Target, a DUF2007 domain-containing protein from Clostridia: MTYIWINPVTEHMYQVSTLEAFLERHGLTRVRCRGDWGAVVREKYRIRASETEGTVVDARCPMACNLARELTQGSAPEGIPGNFHIPDIEPILIHCAREISAREDLKGSPKLITAPCRALAEAGNALELADTRFLTWNGLMESVGEILPGDPPEDSPIPPGFFDSLGLEMDSLTGRGPIEAYIRAGGRDEARLAELLYCENGCHNGDGVVRNG

Starting design, a 72-residue minibinder: NEFFEFYEELEEYIEDYDEEFREFMIEYAYYMYEEMLENGEDMDEFEDEIWTTVYVQEEAAENRDGYDEYYV

The site centred on target W37, between a loop carrying R34, G35 and D36 and helical faces carrying V40, E43, K44, R98 and A102. The binder's helix 2 ran past R34, W37 and R98, its helix 3 lay against W37 through K44, and its C-terminal tail reached a hydrophobic patch around target I158. All structures were computed rather than measured, and every change in binding reflects how a structure prediction model rated the variant's interface.

Trial 1, D68E, came out level with the running best, still the starting design, in the prediction. Binder D68 had formed a salt bridge with target R42 while sitting near the like-charged D36. The longer glutamate held no steady contact, so the lost attraction and the relieved repulsion may have cancelled.

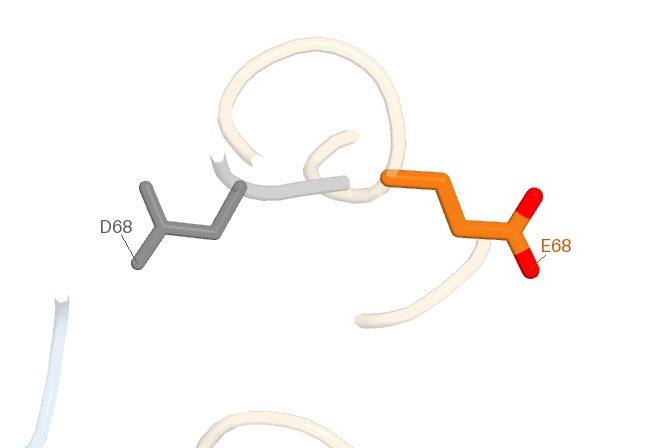
D68E, with the old binder laid onto the new pose and no target residue near enough to draw; close-ups show the old side chain in gray, the new in orange and target residues in blue. Here and below, any dashes link polar atoms that lie close in one sampled model; the text goes by what most predictions agree on, which may be fewer bonds.

Trial 2 combined E27D and V72I, and the prediction hardly moved. Position 27 on helix 2 only grazed target E104 with either acid. In the tail, V72 had rested on target L93, L120, I158 and C203, whereas I72 lay against P116, L120 and C203 and made backbone hydrogen bonds with I92 and L93. This rearrangement brought no net gain.

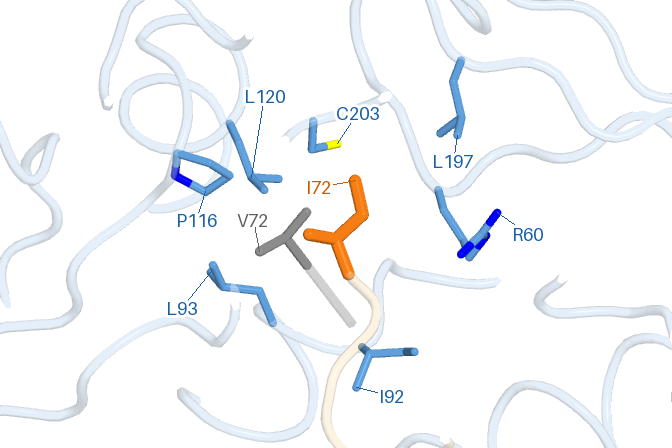
V72I near target I92, L93, P116, L120 and C203.

Trial 3 paired E20Y with D68L and came out behind in the prediction. The mutations removed the acids that had bridged to target R34 and R42, and the variant could not be placed with confidence. Losing those charge pairs was a plausible cause, though the two effects could not be separated.

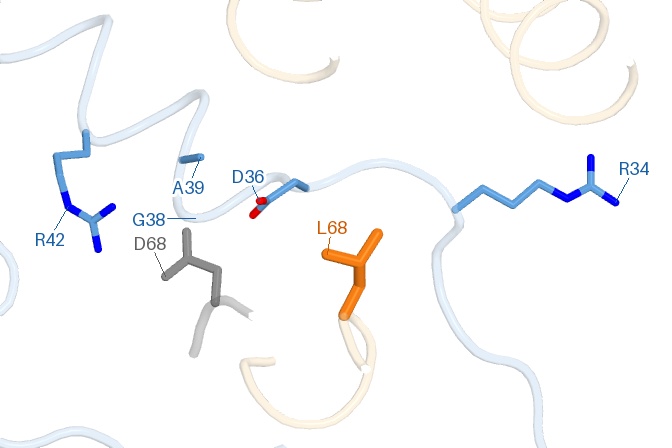
D68L near target D36 and R42, with the variant laid onto the earlier design's pose.

In trial 4, Y31L fell behind the running best, with no reliable predicted pose. Binder Y31 had hydrogen-bonded to target R98 and leaned on R98 and A102. Leucine has neither the hydroxyl nor the broad ring, which suggested that hydrophobicity alone was insufficient here.

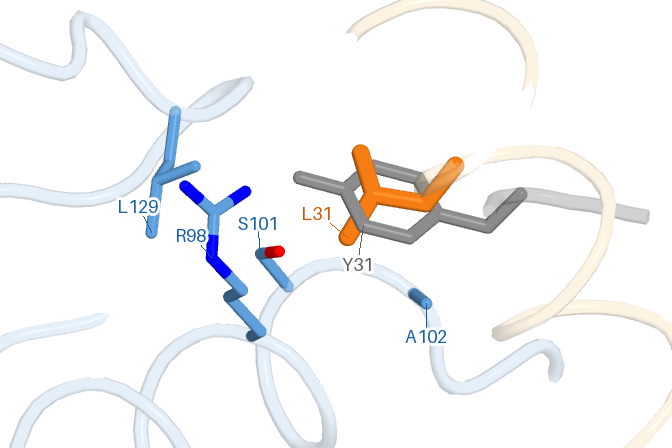
Y31L near target R98, S101 and A102.

Trial 5, F24V, finished about even in the prediction. The phenylalanine on helix 2 had covered target R34, G35, W37 and E99, while valine reached only W37 and E99. New contacts elsewhere, including a hydrogen bond from binder Y28 to target K44, may have compensated. The aromatic ring appeared dispensable.

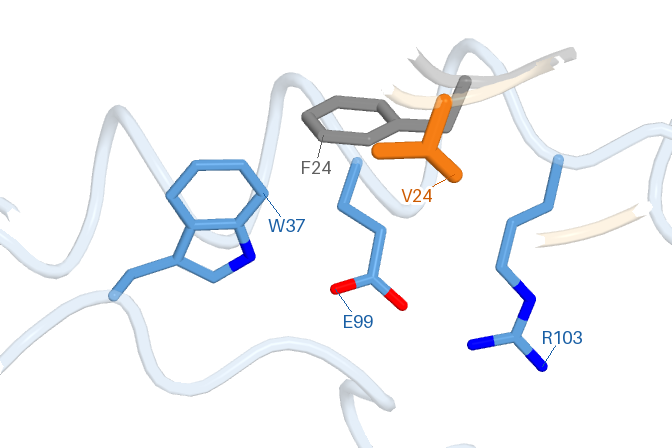
F24V near target W37, E99 and R103, with the old binder laid onto the new pose.

Trial 6 introduced E49K and Y70M, and the prediction put it behind, without a dependable pose. E49 on helix 3 had paired with target K44, whereas Y70 in the tail had only brushed target P8 and I158. Setting lysine opposite lysine was the likelier problem, but neither mutation was tested alone.

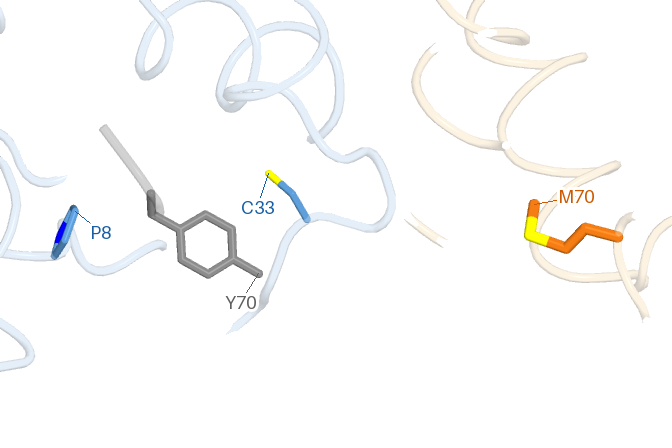
Y70M near target P8 and C33, with the variant laid onto the earlier design's pose.

Trial 7, F24K with V56T, came out far behind in the prediction, and its placement was uncertain. Lysine brought positive charge to a position close to target R34. Threonine put a hydroxyl where binder V56 had nestled against target A39, V40 and E43. Either loss of nonpolar surface could have contributed.

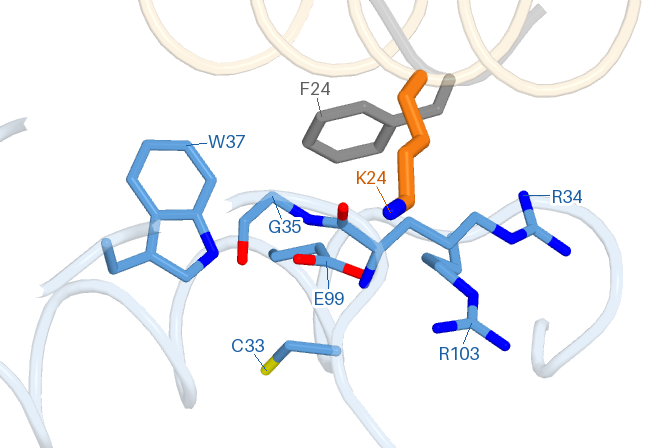
F24K near target R34, W37, E99 and R103, with the variant laid onto the earlier design's pose.

Trial 8, F24L with E41K, came out far ahead in the prediction and became the running best. Where F24 had touched target R34, G35, W37 and E99, leucine settled against R34, E99 and R103, presumably along the aliphatic parts of those charged side chains. Binder Y31 also gained contact with target S101, and binder Q57 with target V40. Position 41, in a binder loop, had no steady target contact before or after. The contacts pointed toward leucine, but E41K also made a very acidic binder less negative, so the gain belonged to the pair.

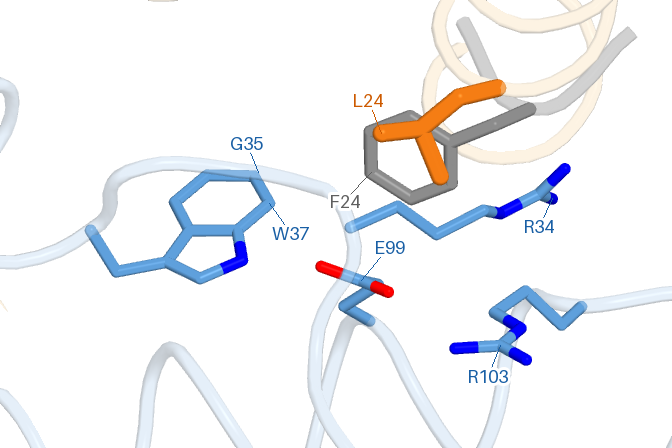
F24L among target R34, G35, W37, E99 and R103.

Trial 9 added E27N and E69Q and drew level with the new running best in the prediction. Binder E27 had bridged to target R34 and hydrogen-bonded to the E104 backbone, though close to the acidic D105. In a shifted pose, N27 bonded to the backbone of target A102, and binder E23 took over both of the old bonds, which may explain the tie. Position 69 in the tail went from no steady contact to skimming target P8 and H12.

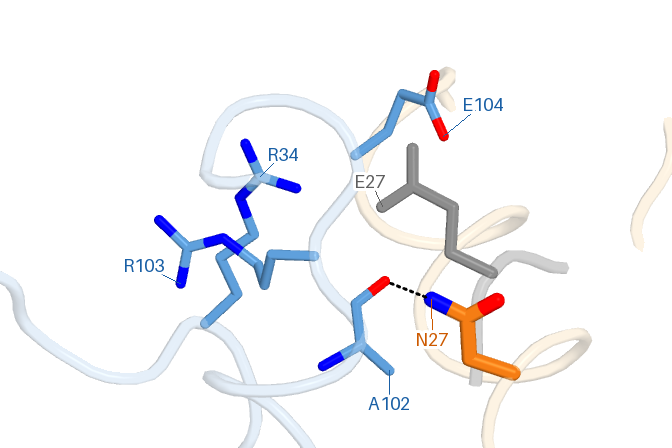
E27N near target R34, A102, R103 and E104.

With trial 10, L24Q, the design dropped far behind in the prediction. Glutamine kept the contact with target R34 but lost E99 and R103, and binder E20 and E27 slipped off target R34 and E104, respectively. Together with the phenylalanine, valine and lysine variants, this suggested that position 24 needed a nonpolar side chain despite its charged surroundings.

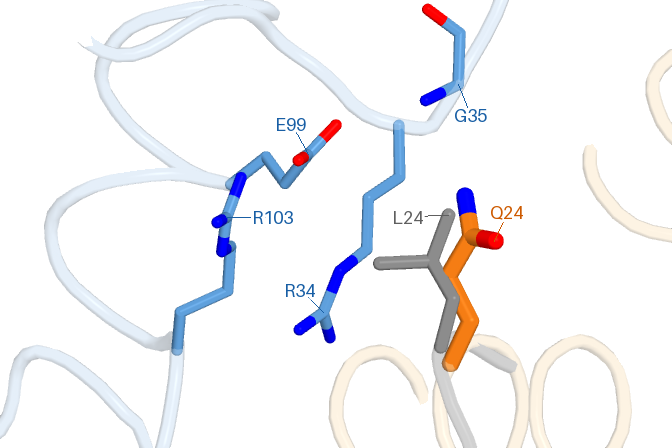
L24Q near target R34, E99 and R103.

Trial 11, I26L, came out ahead in the prediction and was carried forward as the running best. Neither residue at this helix 2 position touched the target steadily, so the contacts did not explain the gain. Leucine favors helices more than the beta-branched isoleucine does, and it may have steadied the helix carrying binder L24 and Y31.

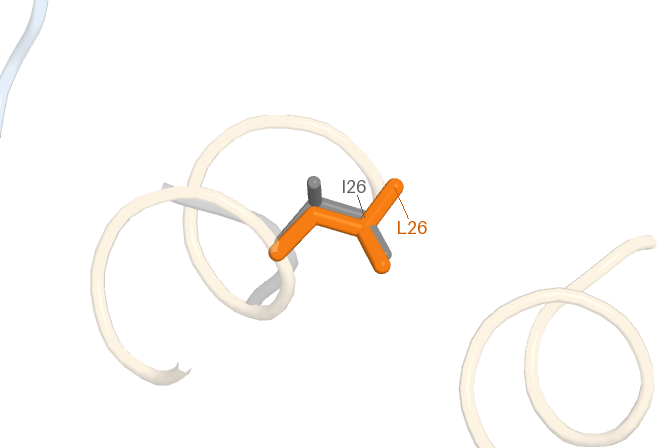
I26L, with no target residue near enough to draw.

Trial 12, V72Q, left the prediction essentially unchanged. The binder's terminal valine had lain against target I158 and C203, with a backbone hydrogen bond to I92. Glutamine kept no steady contact, implying that this end of the tail contributed little.

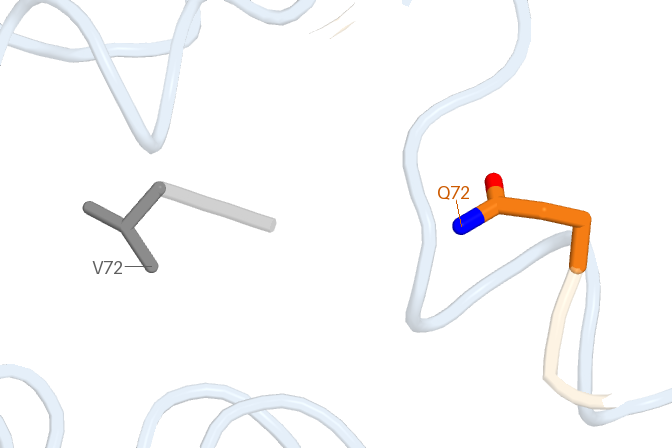
V72Q, with the old binder laid onto the new pose and no target residue near enough to draw.

In trial 13, M32E landed far behind the running best in the prediction. M32 on helix 2 had only grazed target R98, and glutamate formed no salt bridge with it. Binder L24, E27 and Y31 lost contact with target R103, E104 and S101, respectively, while helix 3 gained contacts at target K44 and I47. Methionine may have supported the binder's own helix packing, which a charge would disturb.

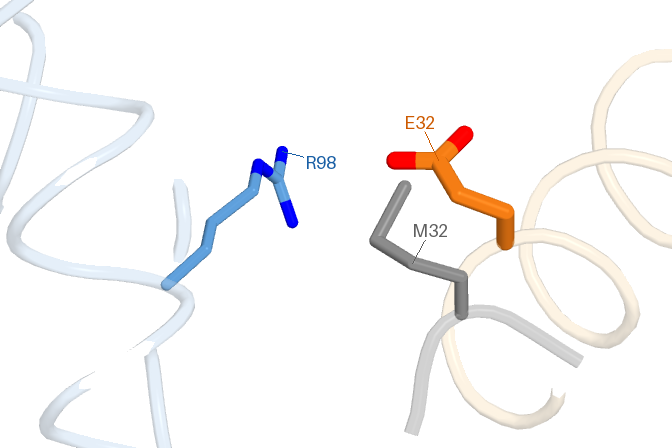
M32E near target R98.

Trial 14, E20K, came out far behind in the prediction. Binder E20 had rested against target R34, but lysine scarcely reached it, and the hydrogen bond from binder Y31 to target R98 disappeared. New tail contacts did not compensate. Charge repulsion was a reasonable explanation, and the earlier E20Y variant was also consistent with a preference for an acid here.

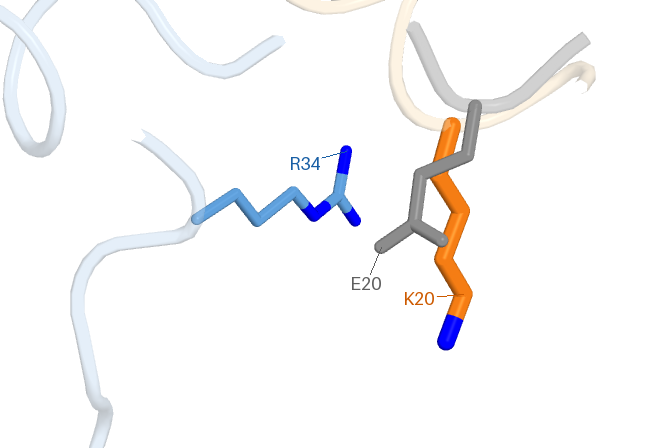
E20K near target R34.

Trial 15 combined T52M and G66N, which trailed the running best in the prediction. T52 on helix 3 had lightly touched target E43, K44 and I47, while methionine pressed against V40, E43 and K44. Position 66 in the tail stayed clear of the target, and binder L24 lost target R103. The added bulk may have nudged the binder aside, or losing glycine may have restricted the tail.

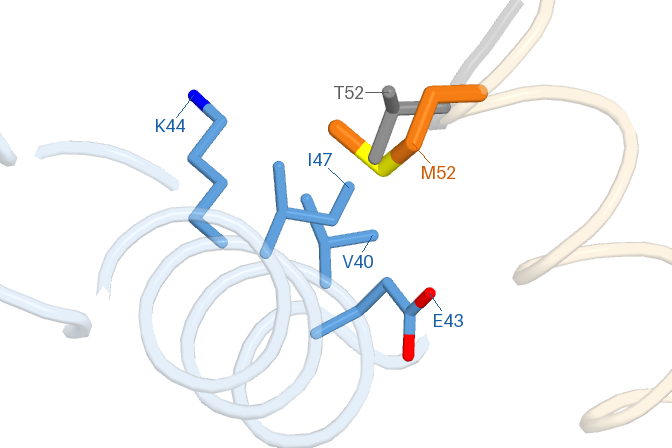
T52M near target V40, E43, K44 and I47.

For trial 16, Y28L, the prediction placed the variant far behind. Both side chains on helix 2 lay against target W37, so the contacts alone did not account for the drop. A flat aromatic ring may have fitted the tryptophan in a way that branched leucine could not.

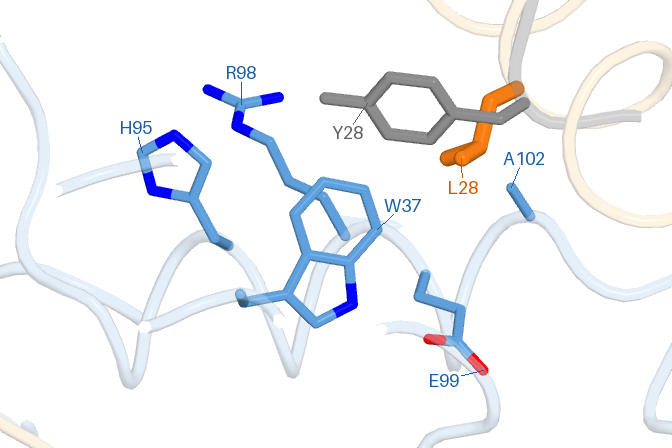
Y28L near target W37, H95, R98 and E99.

Trial 17, Y55R with V72Q, came out even with the running best in the prediction. Y55 on helix 3 had made no steady target contact, whereas arginine formed a salt bridge with target E43. Q72 again gave up the valine's contacts, only brushing target I158. Since V72Q alone had been neutral, the new salt bridge appeared to add little.

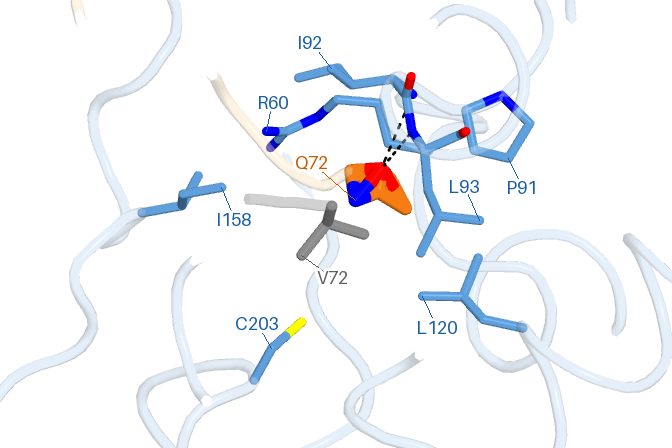
V72Q near target I92, L93, I158 and C203.

The best design overall came from trial 11 and carried F24L, I26L and E41K. It finished far ahead of the start in the prediction, with a confidently modelled interface.

Final design: NEFFEFYEELEEYIEDYDEEFRELMLEYAYYMYEEMLENGKDMDEFEDEIWTTVYVQEEAAENRDGYDEYYV

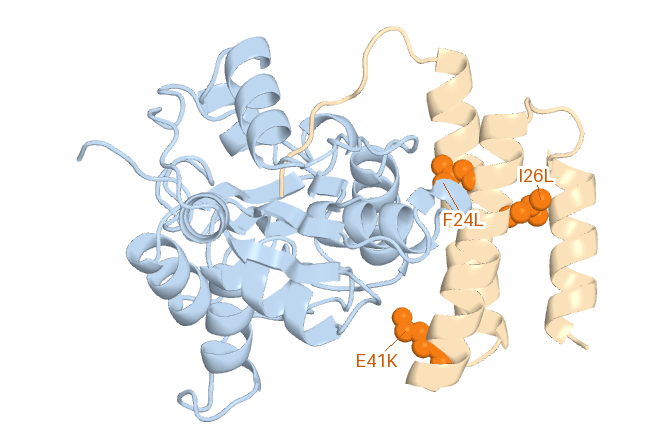
The final complex, with the target in pale blue, the binder in pale orange and the side chains that differ from the start as orange spheres.

The predictions favored a binder anchored by helix 2, with an acid at position 20 beside target R34, a nonpolar residue at 24 against target R34, E99 and R103, and tyrosines at 28 on target W37 and at 31 on target R98. The best design had leucine at 24 and lysine at 41, which arrived together, while leucine at 26 and methionine at 32 seemed to help indirectly. On helix 3 it kept E49 opposite target K44 and V56 against target A39, V40 and E43, although both were changed only alongside other mutations.

The predictions disfavored lysine facing the target's basic residues, polar side chains at 24, leucine in place of either helix 2 tyrosine, and an acid at 32. Binder positions 27, 55, 68 and 72 tolerated some substitutions, but new contacts at 55 and 72 brought no predicted gain in binding.